Shaping an antibody Fv against a helix-turn-helix protein

The target was an HTH (helix-turn-helix) domain-containing protein from Enterobacteriaceae, possibly just one domain of it. The site was a mostly helical surface, with arginines alongside aromatic and aliphatic side chains.

Target sequence: MAPSSRSRSAERLVDIIIALHRDGNVTRSDLMQKFGITERTVYRDLQALSPIIEHDGKGQYQLLPAYQQNRCTHCPEVNGEAAQE

Starting Fv: VH: QVQLVQSGAEVKKPGASVKVSCKASGYTFTAYEISWVRQAPGQGIEWMGWIFFQEGSTNYAQKVQGRVTMTTDRSTSTAYMDLRSLRSDDTAVYYCARISSILDLLSGLIYYPAVWGQGTTVTVSS VL: DVVMTQSPLSLPVTLGQPASISCRSSQSLVDIDGDNSLNWFQQRPGQSPRRLIYKASNRDSGVPDRFSGSGSGTDFTLKISRVEAEDVGFYYCMQDHGPTDTFGGGTKVEIK

Co-folded model of the target and the binder:
């Protein structure tokens, strides 16, 4: 008996999010090879993740800036202490 | 509110082409599959193909392979279906729709109701 | 292509009574995640189709609980527990397993 569809789907989606965070940008082919899934399954996964990812217009997917690690182009750095803005 | 709004009715002669538009509003059109189907008068629903908007990847039903081209325009959030070499049996209401299956686990975070366009009547007559 | 066979083609029912529509696929619709990629659509006269059920048994948003889907693999059923006048129209199953979609031939539900 197969496990619940929510469990397997959730695990793969989490793994995709981890790959996006770790690798920065991934292609559809990267996801197909990494997870052993079809093109249509990748598109369905990307559709499920669409609120937190974007396509760069050049065949790559990445997390939206709000979900990337601590990128602040306007935050001052003062001798190891963050200044209040 | 997600909406798919299609172009108006068309009357064509055999051998012509028709291009039906499908404009999306109310959501990001970047990571979605759009399906095209048609329904001849008094007949059932026939799938014509799907297009994944962002990459332009398509798959077409065998019956229309070679006569159909599906495309998207990111700047206008619009999908297009172009059917060439029209015959009288292409007379139908053409629909665009978002009808692919989704993950239940994510429904609380991501809500994907099926959405259908209002339909575009294409009449092919001599 | 996956062939979808619906029965019956016509289903006259009495108001308030149950109705049952069968859909059979030429191959299993169980996907890599264990979901059945089988959908049910309703088309009322003069309207665009509307999804009732996705993944064989999940009701879409706003669909009354008198509609239920069941089945797995190749055999699926849509049930209406108590038919109402607004349920008149055509019902279609559709598979979206693999690279292509296929609709069943449809079932006309009408009040006798």
């Amino acid at each position: 008996m197969a496990p619940s569809s929510r469990s397997r789907s959730a695990e793969r989606l989490v793994d995709i999010i981890i790959a996006l965070h770790r690798d920065g940008n991934v292609t559809r082919s990267d996801l197909m090879q990494k997870f052993g899934i079809t093109e249509r399954t990748v598109y369905r996964d990307l559709q499920a993740l669409s609120p937190i990812i974007e396509h760069d217009g050049k065949g790559q997917y990445q997390l939206l800036p709000a979900y990337q690690q601590n990128r602040c182009t306007h935050c001052p750095e003062v001798n190891g202490e963050a200044a209040q803005e | 509110q997600v909406q798919l709004v299609q172009s108006g009715a068309e009357v064509k002669k055999p051998g012509a082409s028709v291009k039906v538009s499908c404009k999306a509003s109310g959501y990001t059109f970047t990571a979605y599959e759009i399906s095209w189907v048609r329904q001849a008068p008094g007949q059932g629903i026939e799938w014509m193909g799907w297009i994944f908007f962002q990459e332009g990847s398509t798959n077409y039903a065998q019956k229309v392979q070679g006569r159909v081209t599906m495309t998207t325009d990111r700047s206008t959030s619009t999908a297009y279906m172009d059917l060439r070499s029209l015959r009288s049996d292409d007379t139908a209401v053409y629909y665009c729709a978002r009808i692919s299956s989704i993950l239940d686990l994510l429904s609380g975070l991501i809500y994907y109701p099926a959405v259908w366009g209002q339909g575009t009547t294409v009449t092919v007559s001599s | 292509d996956v062939v979808m066979t619906q029965s019956p083609l016509s289903l006259p029912v009495t108001l308030g009574q149950p109705a049952s529509i069968s859909c059979r696929s030429s191959q299993s619709l169980v996907d890599i995640d264990g979901d059945n990629s089988l959908n049910w659509f309703q088309q009322r006269p003069g309207q665009s189709p509307r999804r009732l059920i996705y993944k064989a048994s999940n009701r879409d948003s706003g669909v009354p609980d008198r509609f239920s889907g069941s089945g797995s693999g190749t055999d699926f059923t849509l049930k209406i527990s108590r038919v109402e006048a607004e349920d008149v129209g055509f019902y279609y199953c559709m598979q979206d397993h693999g690279p292509t979609d296929t609709f069943g031939g449809g079932t006309k539900v009408e009040i006798k």

Every structure and binding outcome here came from computation, not measurement. Binder residues carry H: or L: for the heavy or light chain, numbered sequentially along each rather than by an antibody scheme; unprefixed residues are the target's.

Initially, CDR-H2 lay against Y43, CDR-H3 against S9, L13 and A48, and the light-chain loops near R8, R12, R40 and R44. Each round modified the parent, the best design so far.

Round 1. The H:A31->Q, H:L105->F variant showed no predicted gain or loss. In CDR-H1, glutamine hydrogen-bonded to S50, which alanine had only grazed. In CDR-H3, phenylalanine reached L13, I17 and L49, where leucine had met A10. These plausible contacts brought no net benefit, and the parent stayed.

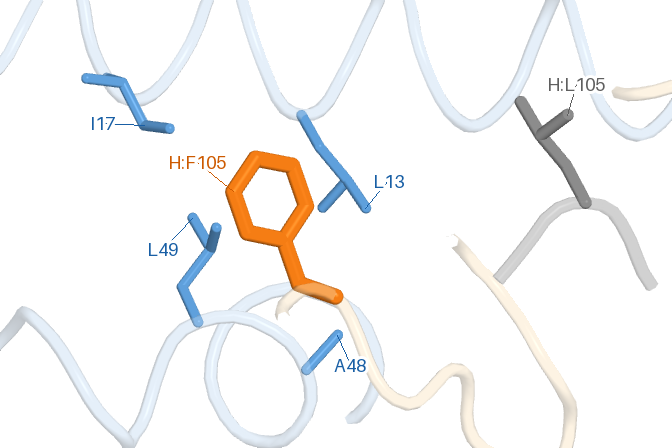
H:L105->F near L13, I17 and L49, old binder overlaid on the new pose; close-ups show old side chains gray, new ones orange and target residues blue. Throughout, dashed lines are the polar contacts of just the one model drawn; the description keeps to bonds found in a majority of the models.

Round 2. With L:D96->E, the binder was predicted to grip about the same. The longer CDR-L3 acid kept the salt bridge to R44 but lost the backbone hydrogen bond, suggesting that charge mattered more than exact reach. Aspartate was retained.

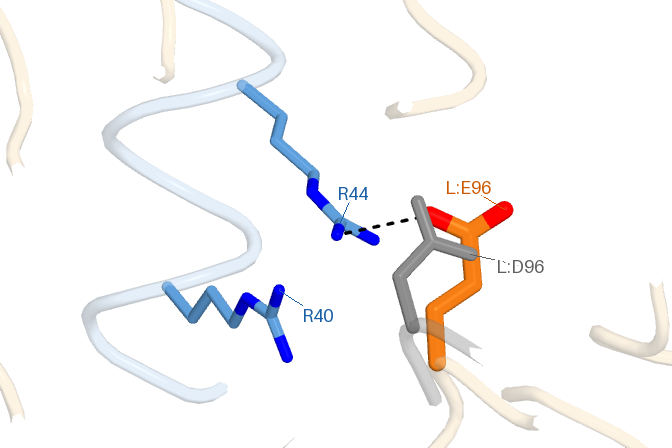
L:D96->E with R40 and R44.

Round 3. Together, H:F52->R, H:S101->D, L:I32->H and L:D33->L sharply reduced predicted binding and were discarded. No reliable pose emerged. Removing the CDR-L1 acid paired with R12, or replacing the ring against Y43 with a positive charge, might have been responsible.

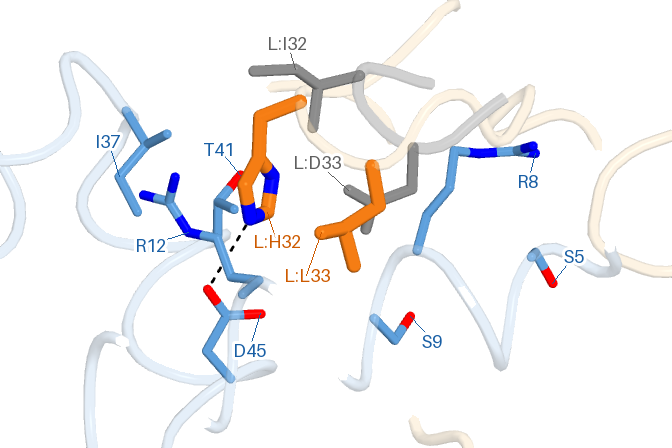
L:D33->L and L:I32->H near R8, S9 and R12.

Round 4. The H:F29->D, H:S57->D variant was a keeper, predicted to bind better. H:29, previously without a stable contact, hydrogen-bonded to S50. In CDR-H2, H:D57 preserved serine's hydrogen bond and packing with Y43 and added a salt bridge to R28, although it approached the like-charged E39. The pair became the parent, with neither substitution separately credited.

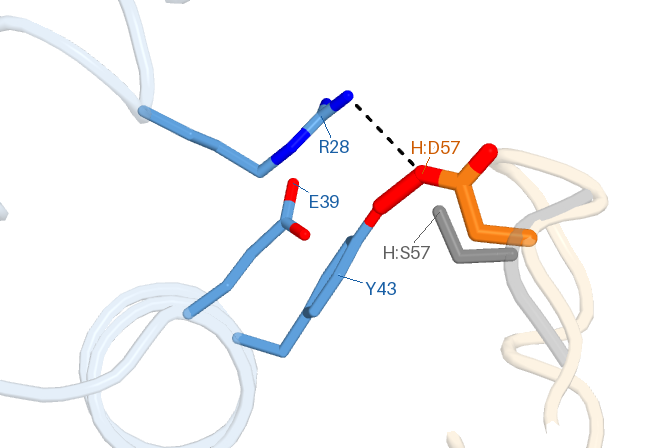
H:S57->D among R28, E39 and Y43.

Round 5. With H:F52->M, H:S107->T, H:G108->L and L:P99->E, the modelled grip improved, and all four were carried forward. Methionine leaned on Y43 as phenylalanine had. H:T107 made no lasting contact, H:L108 brushed L13, and L:E99 skimmed T38 and R40. The pose moved, bringing H:Q54 against H55 but costing H:S101 its hydrogen bonds, so no single contact explained the gain.

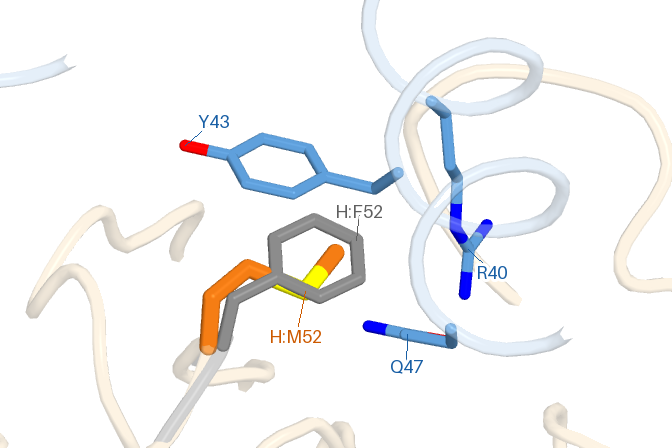
H:F52->M beside R40, Y43 and Q47.

Round 6. Combining H:Q54->H, H:E55->M, H:T107->D and H:I110->L greatly weakened predicted binding. In an altered pose, H:54 moved from H55 to S50, H:110 left P51, and H:107 remained unengaged. Methionine packed widely, from Q47 to Y61, but could not replace glutamate's hydrogen bond to Y61, one possible cause. The parent stood.

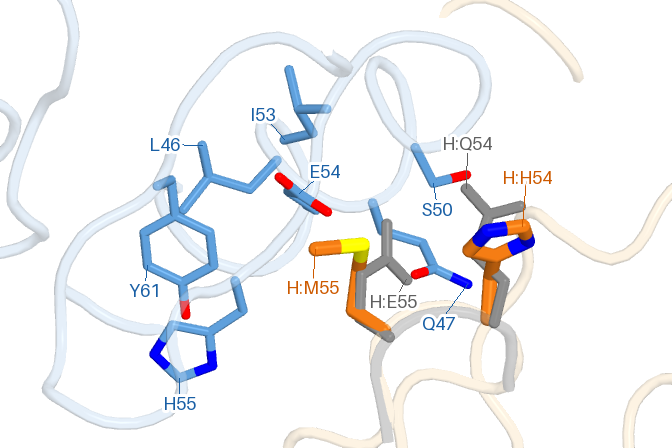
H:E55->M and H:Q54->H near Q47, S50, H55 and Y61, old binder overlaid on the new pose.

Round 7. The H:Y32->D, L:D96->V variant was dropped, with far worse predicted binding. H:32 only grazed Q47 before and after. Valine kept the backbone hydrogen bond to R44 but lost the salt bridge, the reverse of round 2. That pointed to the charge, though losing the tyrosine could also have hurt.

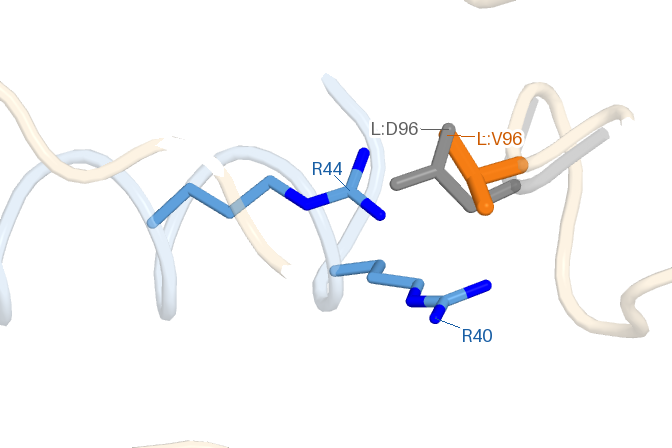
L:D96->V with R40 and R44.

Round 8. With H:D29->W and H:E55->D, the predicted grip was much poorer, and neither was kept. Tryptophan lost aspartate's faint contact with S50. The shorter acid at H:55 bridged to R28 and hydrogen-bonded to H55, but no longer reached Y61. Negative charge alone may not have sufficed there.

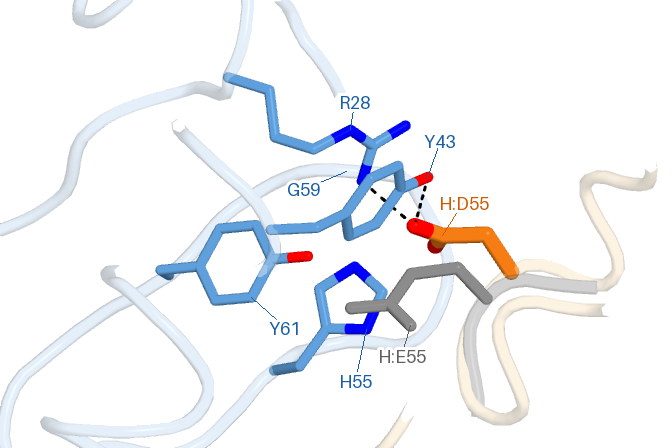
H:E55->D among R28, Y43, H55 and Y61.

Round 9. In this binder, H:D57->T did not appreciably alter predicted binding. Threonine kept both interactions with Y43 while shedding the R28 salt bridge and the unfavorable proximity to E39. Attraction and repulsion may have roughly cancelled. The parent kept aspartate.

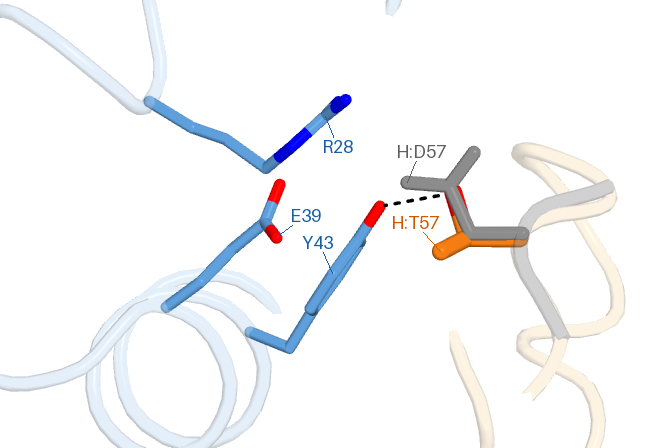
H:D57->T among R28, E39 and Y43.

Round 10. The H:E55->K, H:L103->M variant was rejected, being predicted to bind far worse. Glutamate had engaged Y43, H55 and Y61, and leucine A48, but the variant had no dependable pose. Placing a positive charge near R28 was a plausible, unisolated cause.

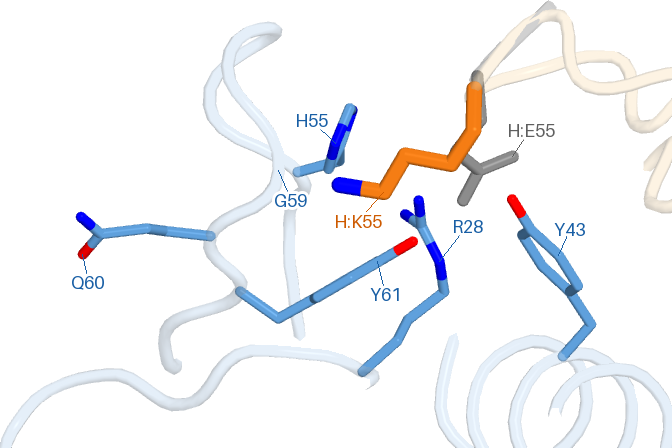
H:E55->K near R28, Y43 and Y61, with the variant overlaid on the parent's pose.

Round 11. With H:P113->Y, the binder was predicted to grip better and became the parent. Neither residue had a steady target contact. Elsewhere in CDR-H3, however, H:I102 gained packing with P51, H:I110 with S9, and H:L103 formed a backbone-to-backbone hydrogen bond with A48, while H:E55 in CDR-H2 left H55. Replacing the constrained proline probably let CDR-H3 settle differently.

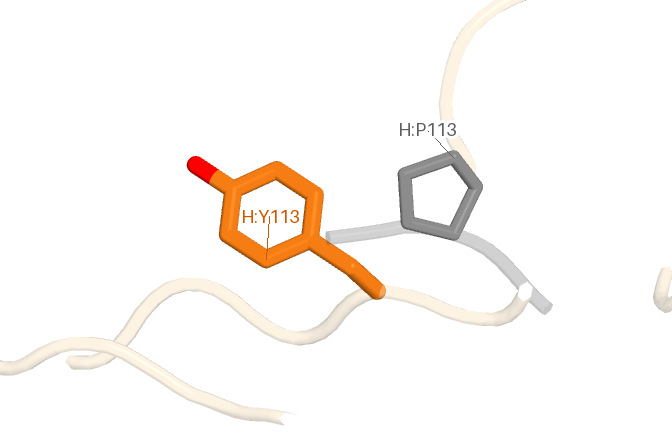
H:P113->Y, with no target residue close enough to draw.

Round 12. Jointly, H:Y32->M, H:D57->N, H:L103->W and L:G34->S cut predicted binding severely and were set aside. H:32 and L:34 stayed peripheral, while asparagine traded Y43 for a hydrogen bond to E39. Tryptophan covered S9, A10, L13 and A48 but lost the backbone bond. The pose changed and H:I102 and H:I110 lost their packing, perhaps displaced by the bulky ring.

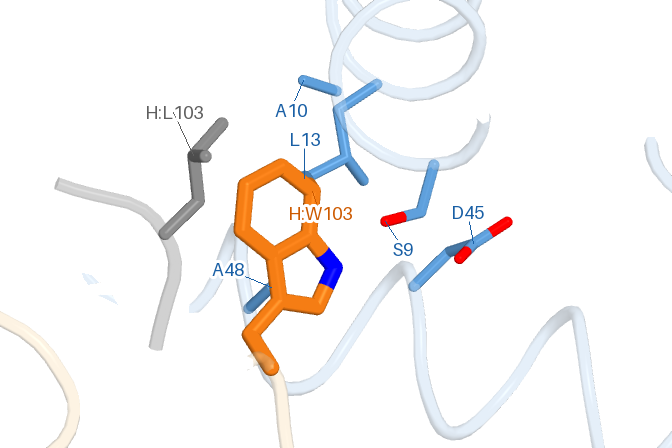
H:L103->W near S9, A10, L13 and A48, old binder overlaid on the new pose.

Round 13. The H:A31->W, H:E55->W, H:L108->A, L:G98->M variant fell far behind in predicted binding and was dropped. H:W31 spread beyond Q47 to H55 and Y61, and H:W55 packed on Y61 without the hydrogen bond. Alanine lost leucine's contact with V14; methionine added T38 and kept the backbone bond to R40. The binder shifted, and the added bulk apparently failed to compensate for lost CDR-H3 contacts.

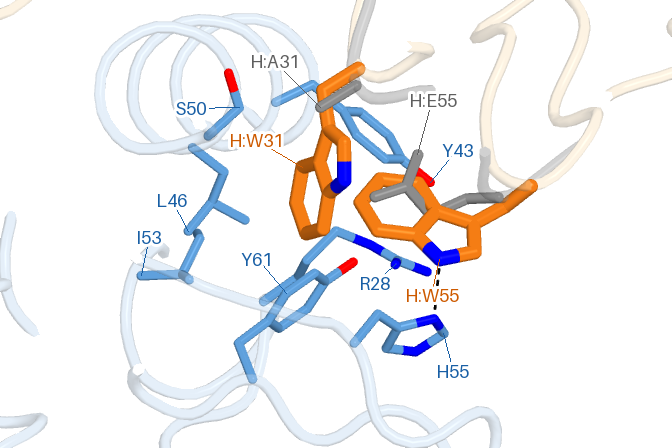
H:E55->W and H:A31->W near Y43, S50, H55 and Y61.

Round 14. With H:W50->Q alone, the computed grip was far weaker, so tryptophan stayed. Its broad ring had packed on R40; glutamine offered a hydrogen bond instead. The pose moved, and packing on Q47, Y43 and Y61 was lost elsewhere, suggesting that the ring helped position the heavy chain.

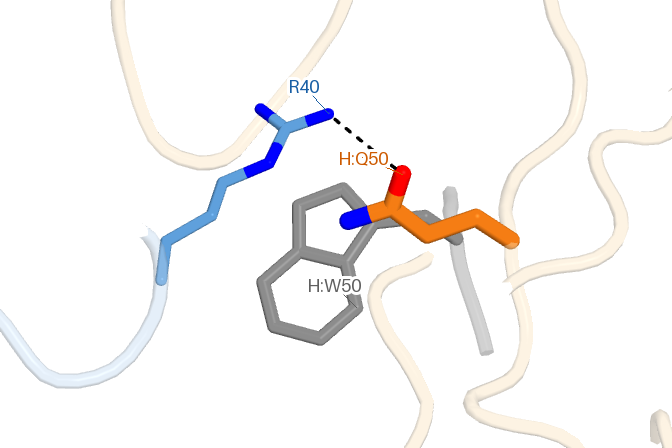
H:W50->Q beside R40.

Round 15. In combination, H:E55->I and H:L109->Y strongly reduced predicted binding, leaving the parent in place. Isoleucine packed on R28 and Y43 but abandoned Y61, and H:D57 lost its hydrogen bond to Y43. H:109 went from no stable contact to grazing R6, making the disrupted CDR-H2 bonds the likelier cause.

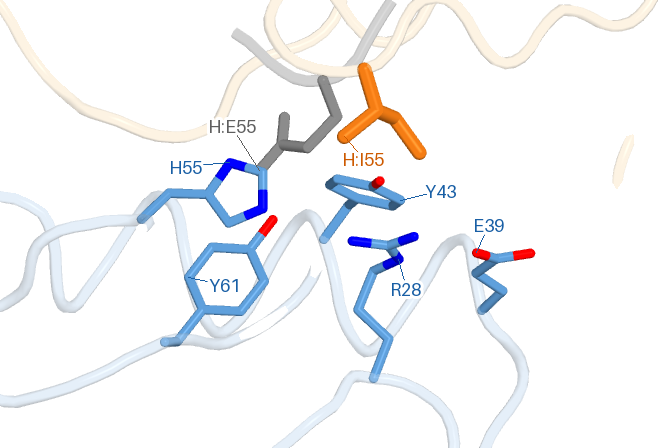
H:E55->I among R28, Y43 and Y61.

Round 16. The H:I110->F, L:D33->R variant was discarded, with much worse predicted binding. In a rearranged pose, H:110 left S9 and L13 for Q47. L:33 gave up R8, S9 and its R12 salt bridge for A48, as might be expected of an arginine repelled by its like-charged neighbors.

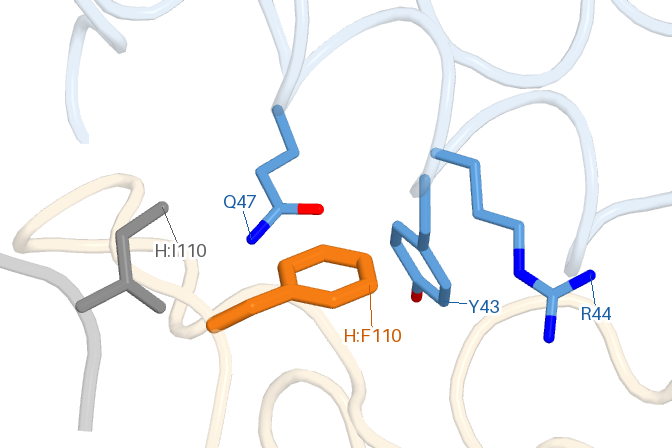
H:I110->F near Y43, R44 and Q47, old binder overlaid on the new pose.

The best design came from round 11 and carried H:F29->D, H:F52->M, H:S57->D, H:S107->T, H:G108->L, H:P113->Y and L:P99->E. It had a confidently modelled interface and was predicted to bind far better than the start.

Final Fv: VH: QVQLVQSGAEVKKPGASVKVSCKASGYTDTAYEISWVRQAPGQGIEWMGWIMFQEGDTNYAQKVQGRVTMTTDRSTSTAYMDLRSLRSDDTAVYYCARISSILDLLTLLIYYYAVWGQGTTVTVSS VL: DVVMTQSPLSLPVTLGQPASISCRSSQSLVDIDGDNSLNWFQQRPGQSPRRLIYKASNRDSGVPDRFSGSGSGTDFTLKISRVEAEDVGFYYCMQDHGETDTFGGGTKVEIK

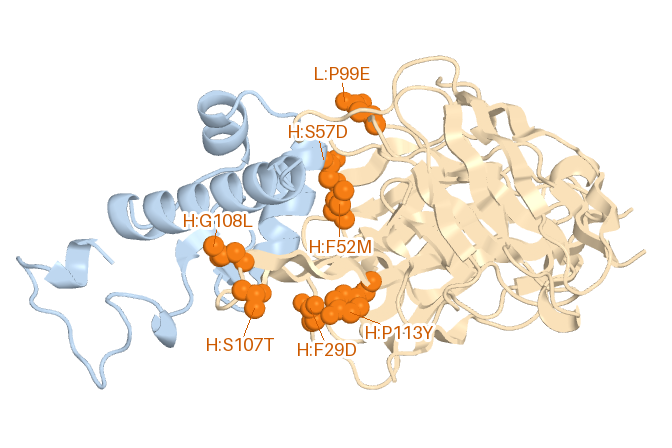
The final complex, target pale blue and binder pale orange, with side chains changed from the start as orange spheres.

What did this target want? The predictions favored acids facing its arginines: L:D33 at R12, aspartate or glutamate at L:96 for R44, and the unvaried H:E33 and L:D101 at R40, with H:W50 packing alongside. Around Y43, they favored a hydrophobic H:52 and a small hydrogen-bonding H:57. They also favored H:E55 reaching Y61: every replacement fared much worse, although always alongside other substitutions. In CDR-H3, they favored aliphatic side chains at H:102, H:103, H:105, H:108 and H:110 against L13, V14, P51 and I52, with tyrosine at H:113 seemingly helping indirectly. They argued against making H:W50 small and polar and, less directly, against removing the arginine-facing acids, introducing positive charges nearby, or adding bulky rings merely to enlarge the contact surface.